# Substitutions in a minibinder against EngB

The target is the probable GTP-binding protein EngB from Francisella tularensis subsp. holarctica.

Target sequence: MNYSKAKYIMGAAKVSQLPEDTGVEVAFAGRSNAGKSSALNTLTDQKGLARVSKTPGRTQLINLFDLGNNNRLVDLPGYGYAKVSESIKRQWQSEMENYLTSRKCLNGIVLLVDSRHELKEFDSLMIEMAISFDLNLHILLTKADKLNNKERAQANRMIESFLKTFVSTDKISYQLFSSLTKMGLDKFKEKLDTWYQ

Starting binder sequence: MDNVEYYLKFFSDHPPGGFETIIEFFRKVYKGEISKEEIKRIIEALAKRFAESDDPDHKHLLLRMIRRLIEIAEEKEKQ

Structure prediction before any mutation:
Amino acid sequence: MNYSKAKYIMGAAKVSQLPEDTGVEVAFAGRSNAGKSSALNTLTDQKGLARVSKTPGRTQLINLFDLGNNNRLVDLPGYGYAKVSESIKRQWQSEMENYLTSRKCLNGIVLLVDSRHELKEFDSLMIEMAISFDLNLHILLTKADKLNNKERAQANRMIESFLKTFVSTDKISYQLFSSLTKMGLDKFKEKLDTWYQ
Amino acid sequence: MDNVEYYLKFFSDHPPGGFETIIEFFRKVYKGEISKEEIKRIIEALAKRFAESDDPDHKHLLLRMIRRLIEIAEEKEKQ
């Protein structure tokens, strides 16, 4: 797959507004400031790609990017902004839930997790949802360039320990990642290539 | 309402919603708080709901849940 050809298609406030449910979609999710924008820019080798999703009026939307061959990259709205109301937060959760459970062409979720922090409630919820609904999920432990070897091992053990509490996790994977140094970029592309057609 | 009836009603009434309730249900299954017999009852009710539903998105969710519960029940038998 050539990810550098990614082109913006549209933003949707609701799942009902998305294009025909065919082909393959891979969705990007994560807390605000978990490094989703940087990861998207690094993956696509486009410094401005994430700005399309951050354009005023688009930050709350499901933003779709074309990859060709009926493959799409889906940039889900960020979460965990302290300045949003509870009703806006619930609305985001509702539409994200709807997308993840009803979208048939969705074949994988990339979850951005800041490797320097413990799993947050939303991160845990996303992993549990993927396990529960038999969805492919790949965790990028971001900002790994900020960690020494001991801390990198601790970040991996955090995910490993969490997954051991579940019976079936064969579709869940994780890796260290750094947009700054491009650590793990090739491995990440190889993983994504297994999900796209 | 017991655990089984509560979840049966929740899953049966409408298209997908209540994400936290779905996750809480599976947590109870993973922890062994819902018996194999209760899991079988839920699978049977979901299969009936699947056969009755005219909504393709609802049918898709029900099928995913049924398949997942069968897998979990099989994994628990191996432990």
């Amino acid at each position: 797959m050539n990810y550098s050809k990614a082109k913006y298609i549209m933003g949707a406030a609701k799942v009902s507004q998305l294009p025909e449910d065919t082909g393959v979609e891979v969705a990007f999710a994560g807390r605000s400031n978990a490094g989703k924008s940087s990861a998207l820019n690094t993956l696509t080798d486009q410094k401005g790609l994430a700005r399309v999703s951050k354009t005023p009026g688009r930050t709350q939307l499901i933003n779709l990017f074309d990859l060709g061959n009926n493959n799409r990259l889906v940039d889900l709205p960020g979460y965990g902004y302290a300045k949003v109301s509870e009703s806006i937060k619930r609305q985001w959760q509702s539409e994200m839930e709807n997308y993840l459970t009803s979208r048939k062409c969705l074949n994988g979720i990339v979850l951005l997790v800041d490797s320097r922090h413990e799993l947050k409630e939303f991160d845990s919820l996303m992993i549990e949802m993927a396990i529960s609904f038999d969805l492919n999920l790949h965790i990028l432990l971001t900002k790994a360039d900020k960690l020494n070897n001991k801390e990198r091992a601790q970040a991996n053990r955090m995910i490993e320990s969490f997954l051991k509490t579940f019976v079936s996790t064969d579709k869940i994977s994780y890796q260290l990642f750094s947009s700054l140094t491009k650590m793990g970029l090739d491995k990440f592309k190889e993983k994504l290539d297994t999900w796209y057609q | 309402m017991d655990n089984v009836e509560y979840y049966l009603k929740f899953f049966s009434d409408h298209p997908p919603g209540g994400f936290e309730t779905i996750i809480e249900f599976f947590r109870k299954v993973y922890k062994g708080e819902i018996s194999k017999e209760e899991i079988k009852r839920i699978i049977e009710a979901l299969a009936k709901r699947f056969a009755e539903s005219d909504d393709p998105d609802h049918k898709h969710l029900l099928l995913r849940m049924i398949r997942r519960l069968i897998e979990i029940a099989e994994e628990k038998e191996k432990q």

All structures and binding effects here are computed, not measured.

## Contacts along binder helices 2 and 4

In binder helix 2, Arg27 forms a salt bridge with target Glu128, and Tyr30 rests on target Ile131, Phe166 and Val167. In helix 4, Arg64 hydrogen-bonds to the target backbone at Thr101, and Arg68 at Ile131 and Ser168. What's the binding verdict on Arg27Asn + Tyr30Phe + Arg64Met + Arg68Leu?

Result: Unfavorable, with weaker predicted binding and no reliable placement on the target. Losing three arginines probably removes polar anchors, though no single substitution can be blamed.

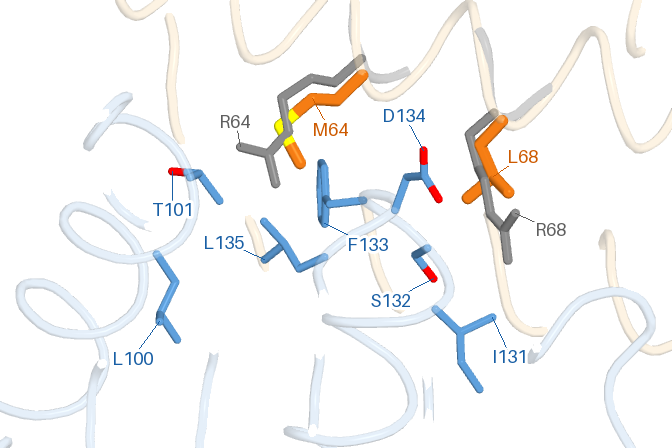
Arg68Leu and Arg64Met, overlaid on the earlier pose near Thr101, Ile131 and Phe133, with old side chains gray, new ones orange and target residues blue. In every panel, a dashed line is a polar contact in that particular model; the text follows the consensus of the predictions, so the two can differ.

Binder Arg68 also lies against target Ile131 and Ser132. Would you estimate that Arg68Lys strengthens, weakens or preserves binding?

Result: It roughly preserves it, by this estimate, and the parent sequence stays. Lysine keeps the positive charge, which may suffice, but the variant's pose is too uncertain to show its contacts.

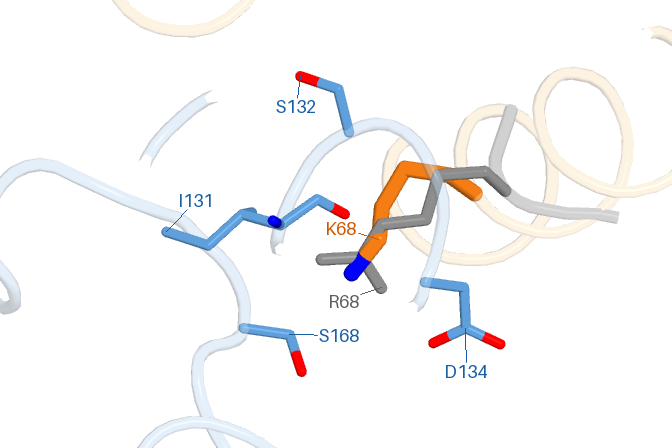
Arg68Lys near target Ile131, Ser132, Asp134 and Ser168.

Binder His14, in a loop, has no steady contact. Ile23 touches target Leu125, Glu128 and Met129, Met65 touches target Phe133, and Glu75 touches target Val167. Good or bad for binding: His14Arg + Ile23Leu + Met65Leu + Glu75Val?

Result: Good, with a large predicted gain, and this becomes the parent sequence. Leu23 trades target Leu125 for Phe133, Leu65 and Val75 keep their predecessors' partners, and Arg14 makes no steady contact. Binder Ile72 now reaches target Val167 too. Better nonpolar packing around Phe133 and Val167 is a plausible reason, but the credit belongs to the group.

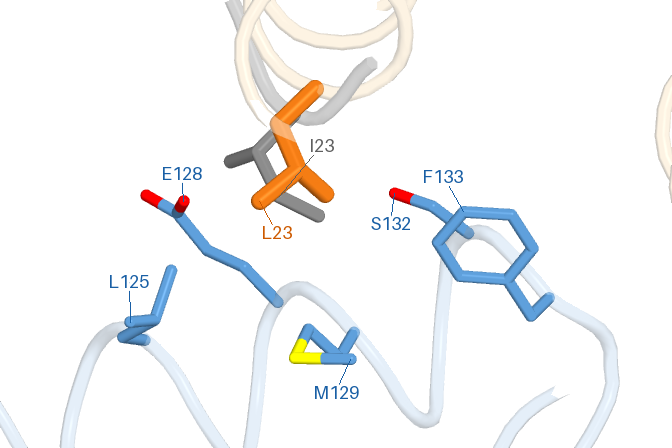
Ile23Leu near target Leu125, Glu128, Met129 and Phe133.

In the new parent sequence, Tyr30 hydrogen-bonds to target Ser132 and packs against Phe166 and Val167. For the Tyr30His variant, in which direction does binding change?

Result: Sharply downward in the prediction, so it is not kept. His30 retains the packing but bonds to the target's Val167 backbone instead of Ser132. Binder Arg68 also loses contact with target Ser132, and binder Glu71 its hydrogen bond to target Ser168. The shorter ring may support this network less well in this background.

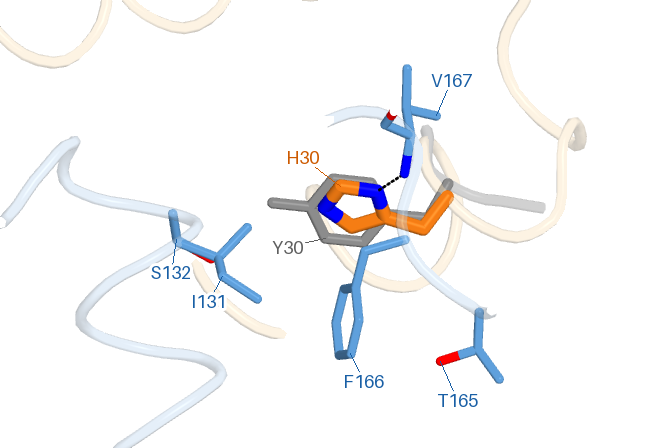
Tyr30His near target Ser132, Phe166 and Val167.

## Around target Phe133 and Thr101

Binder Ile22, in helix 2, sits against target Phe133. Does Ile22Arg reduce the binder's affinity?

Result: Yes, predicted affinity falls, and Ile22 stays. Arg22 still touches Phe133 and adds hydrogen bonds to target Glu97 and Thr101, but binder Leu61 and Leu65 come off Phe133. The new bonds apparently fail to repay the disturbed nonpolar cluster.

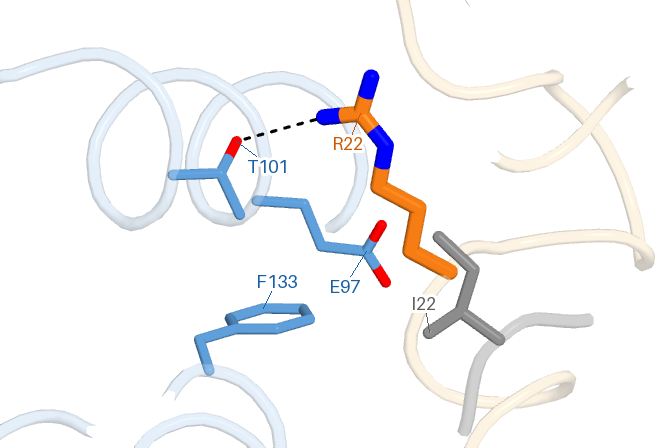
Ile22Arg near target Glu97, Thr101 and Phe133.

Binder Gly18 has no steady partner, while Phe19 beside it in helix 2 covers target Glu97, Asn98 and Thr101. Leu61 meets target Thr101 and Phe133, and Arg68 bonds to the target backbone. What happens to binding with Gly18Val + Phe19Val + Leu61Gln + Arg68Gln?

Result: Predicted binding gets much weaker, no dependable pose emerges, and the variant is dropped. The glutamines may cost both nonpolar packing and a charged anchor, but the four effects cannot be separated.

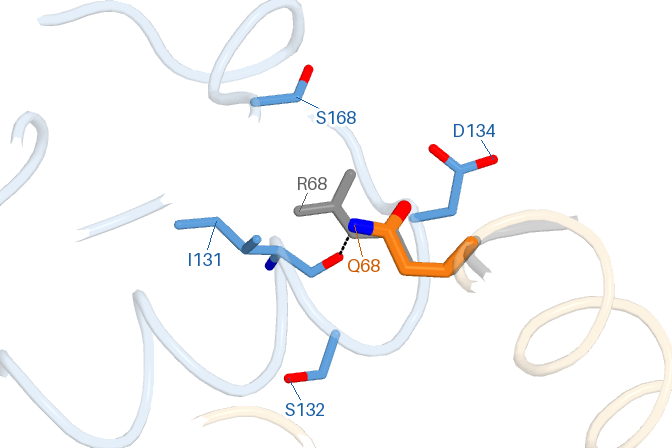
Arg68Gln near target Ile131, Ser132, Asp134 and Ser168.

Binder Phe19 lies on a polar stretch of target helix: Glu97, Asn98 and Thr101. What's the verdict on Phe19Val alone?

Result: Favorable, with stronger predicted binding, and Val19 joins the parent sequence. It keeps target Glu97 and reaches Phe133. A compact side chain may fit here better than a bulky ring. A helpful substitution can thus hide within a losing combination.

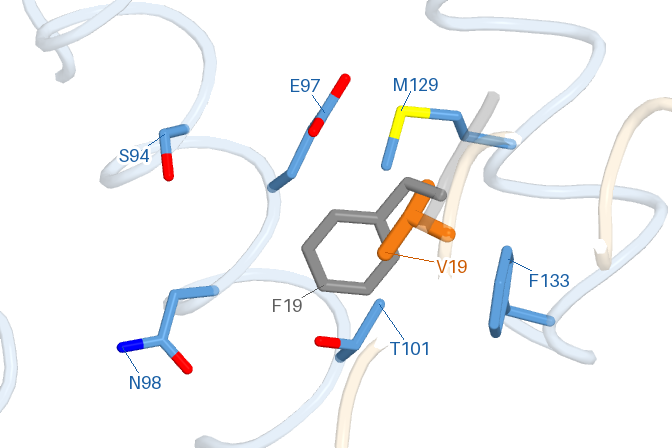
Phe19Val near target Glu97, Asn98, Thr101 and Phe133.

## The target's Phe166–Val167 and Lys104 loops

Binder Tyr30 bonds to target Ser132. In helix 4, Pro56 grazes target Lys104 and Leu61 rests on target Phe133. By your best estimate, does Tyr30His + Pro56Glu + Leu61Gln strengthen, weaken or preserve binding?

Result: It weakens it greatly, by this estimate, and is set aside. His30 again bonds to the target's Val167 backbone, and Glu56 finds no steady partner. Gln61 leaves target Phe133 and only brushes Thr101 and Ser102, while binder Leu23 also loses Phe133. Thinner packing on that ring probably contributes.

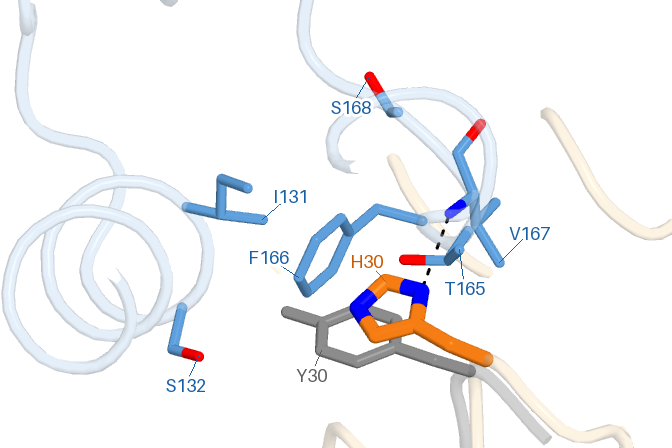
Tyr30His near target Ser132, Phe166, Val167 and Ser168.

Binder Tyr30 spans target Ser132, Phe166 and Val167, loop residue Glu33 has no steady contact, and Asp57 in helix 4 forms a salt bridge with target Lys104. Good or bad for binding: Tyr30His + Glu33Lys + Asp57Pro?

Result: Bad, according to the prediction, so the parent sequence stands. His30 makes the same bond swap, Lys33 engages nothing steadily, and Pro57 exchanges the salt bridge for contact with target Ser102. Either exchange could contribute to the decline.

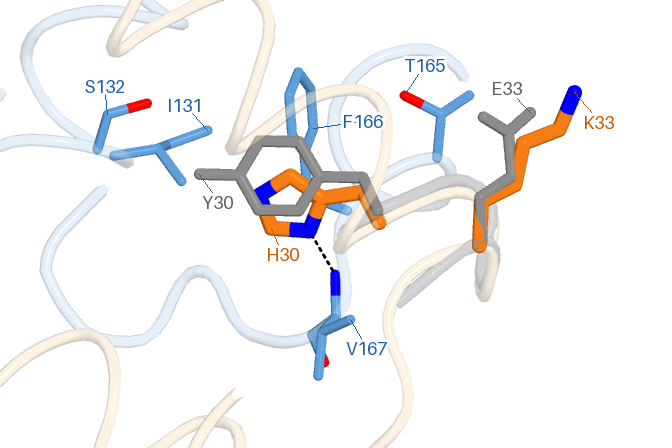
Tyr30His and Glu33Lys, with target Ser132, Phe166 and Val167.

Binder Val19 touches target Glu97 and Phe133, Arg27 pairs with target Glu128, and Tyr30 and Ile72 both meet target Val167. For Val19Ala + Arg27Tyr + Tyr30Leu + Ile72Val, which way does binding move?

Result: Steeply downward, as modelled, with no trustworthy pose, and nothing is kept. Three side chains shrink and the charge facing target Glu128 disappears, which may loosen several parts of the interface at once.

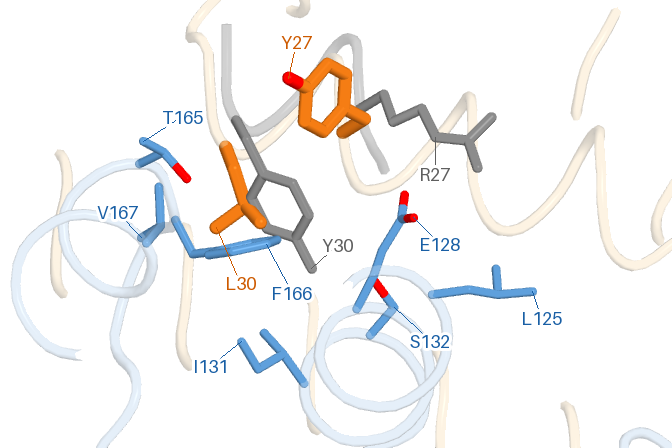
Tyr30Leu and Arg27Tyr, overlaid on the earlier pose near target Glu128, Ser132, Phe166 and Val167.

With Val19 in place, binder Tyr30 still bonds to target Ser132 and lies on Phe166 and Val167. Does Tyr30His alone reduce affinity in this background?

Result: Yes, it reduces predicted affinity, and Tyr30 stays. His30 bonds to the target's Val167 backbone while binder Arg68 loses its own bond there, and binder Leu23 leaves target Phe133. The new bond seems to replace an existing one rather than add to it.

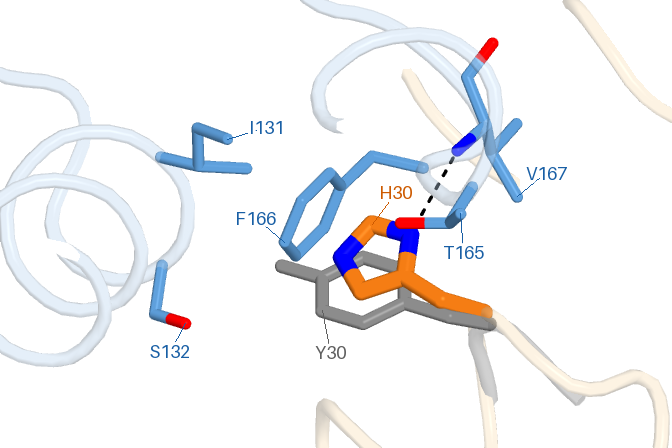
Tyr30His near target Ile131, Ser132, Phe166 and Val167.

## Around target Asp134 and Asp170

Binder Tyr30 packs against target Phe166 and Val167. In helix 4, Arg67 just reaches target Asp134, and Arg68 bonds to the target backbone at Ile131, Val167 and Ser168. What happens to binding with Tyr30Met + Arg67Pro + Arg68Met?

Result: It is predicted to get far weaker, with no convincing pose, and the parent sequence is retained. Proline tends to break helices and methionine cannot supply arginine's hydrogen bonds, so there are several likely causes.

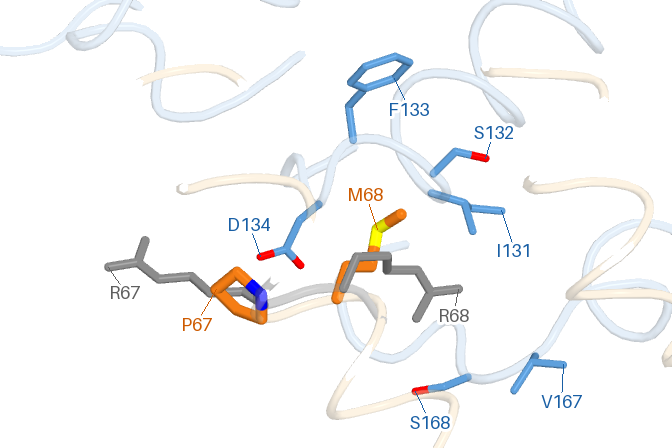
Arg68Met and Arg67Pro, overlaid on the earlier pose near target Ile131, Asp134, Val167 and Ser168.

In binder helix 2, Glu20 has no steady contact and Tyr30 bonds to target Ser132. In helix 4, Glu71 bonds to target Ser168 and sits near the like charges of Asp134 and Asp170. What's the verdict on Glu20Met + Tyr30His + Glu71Lys?

Result: Favorable, with stronger predicted binding, and all three enter the parent sequence. Met20 skims target Glu97, His30 bonds to the Val167 backbone, and Lys71 lies against Asp170. Binder Pro15 gains target Thr101 and Phe133, and Pro16 gains Asn98. Relief of charge repulsion is a plausible cause, though Glu71Lys is not tested alone. Since Tyr30His by itself lowers predicted binding, its companions may be compensating for it.

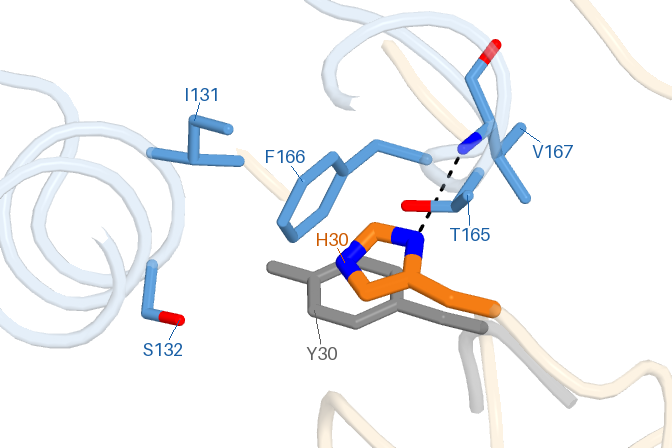
Tyr30His with target Ser132, Thr165, Phe166 and Val167.

## Binder loops and the helical face

Binder Asp13, in the loop before helix 2, has no steady target contact. Would you estimate that Asp13Gln strengthens, weakens or preserves binding?

Result: It weakens it, by this estimate, and Asp13 stays. Gln13 has no steady contact either, but binder Pro15 loses target Phe133 and Pro16 loses Asn98. The aspartate may help shape the loop that presents these prolines.

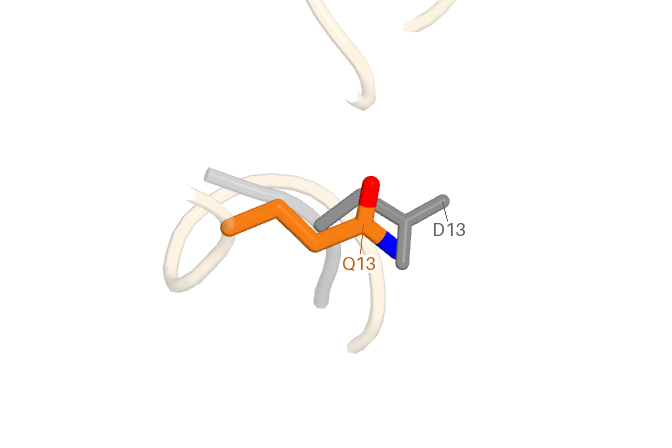
Asp13Gln, with no target residue close enough to draw.

Binder Ile22 touches target Phe133, Leu23 touches target Glu128 and Met129, and Asp57 pairs with target Lys104. Good or bad for binding: Ile22Leu + Leu23Ile + Asp57Gln?

Result: Bad, in the prediction, and the variant is dropped. Leu22 and Ile23 keep the same partners, but Gln57 gives up the salt bridge and barely reaches target Ser102. Binder Pro15 and Pro16 also lose contacts. These losses probably outweigh gains elsewhere, such as binder Met20 meeting target Leu125.

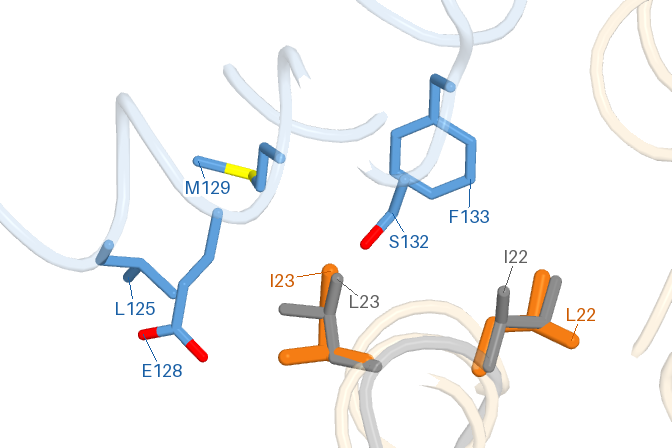
Leu23Ile and Ile22Leu near target Glu128, Met129 and Phe133.

Binder Glu33, in the loop after helix 2, makes no steady contact. For the Glu33Lys variant, in which direction does binding change?

Result: Downward, as predicted binding deteriorates, so Glu33 stays. Lys33 has no steady partner, yet the distant binder Pro15 and Pro16 lose contacts. The local contacts do not explain why.

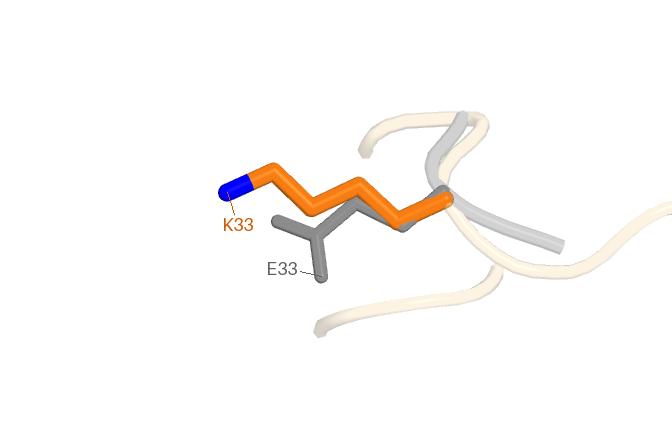
Glu33Lys, with no target residue near enough to show.

Binder Arg27 pairs with target Glu128, and His30 lies on target Phe166 and Val167. Arg64 bonds to the target backbone at Leu100, Thr101 and Phe133. Does Arg27Tyr + His30Lys + Arg64Leu reduce affinity?

Result: Yes, predicted affinity drops sharply, the pose becomes unreliable, and the variant is rejected. Losing a salt bridge, a packed ring and several backbone bonds together probably removes too much support.

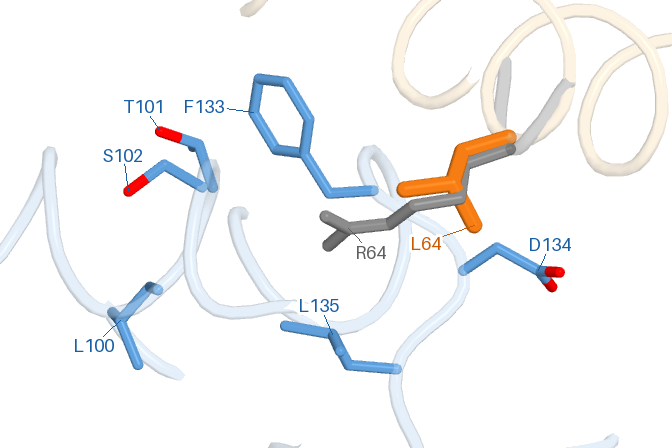
Arg64Leu, overlaid on the earlier pose near target Leu100, Thr101, Phe133 and Leu135.

## What the target wants from a binder

The best design carries His14Arg + Phe19Val + Glu20Met + Ile23Leu + Tyr30His + Met65Leu + Glu71Lys + Glu75Val. It is predicted to bind far better than the starting sequence, with a confidently modelled interface.

Final binder sequence: MDNVEYYLKFFSDRPPGGVMTILEFFRKVHKGEISKEEIKRIIEALAKRFAESDDPDHKHLLLRLIRRLIKIAEVKEKQ

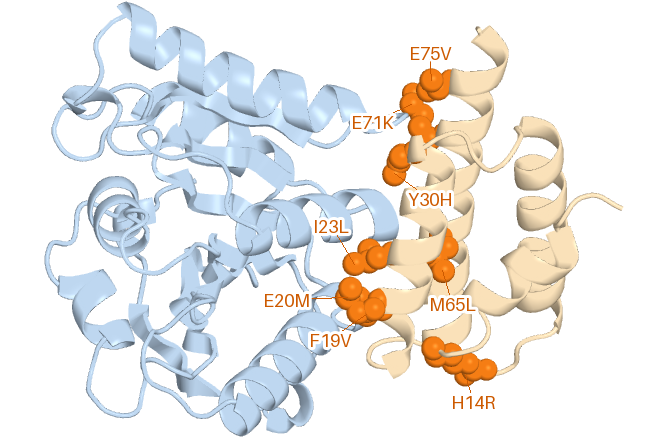
The final complex, with the target pale blue, the binder pale orange and side chains that differ from the start as orange spheres.

The predictions favor nonpolar side chains around target Phe133, supplied by binder Pro15, Val19, Ile22, Leu61 and Leu65, with Leu23 nearby on target Met129. At position 19, valine does better than phenylalanine. A second patch, target Phe166 and Val167, takes a ring at binder position 30, with Ile72 and Val75 against Val167. Tyrosine beats histidine at 30 in single substitutions, although the best design carries histidine.

Around these patches, the predictions favor complementary charges: binder Arg27 for target Glu128, Asp57 for Lys104, and Arg67, Arg68 and Lys71 for Asp134 and Asp170. Binder Arg64 and Arg68 also hydrogen-bond to the target backbone. Support for most of these residues comes from modelled contacts and combined substitutions, so their individual worth is uncertain.

The predictions disfavor arginine at binder position 22, and combinations that put glutamine at 61 or remove the charge at 27, 57, 64 or 68. They also caution against treating loops as free to change, since Asp13Gln and Glu33Lys each weaken predicted binding without any steady target contact of their own.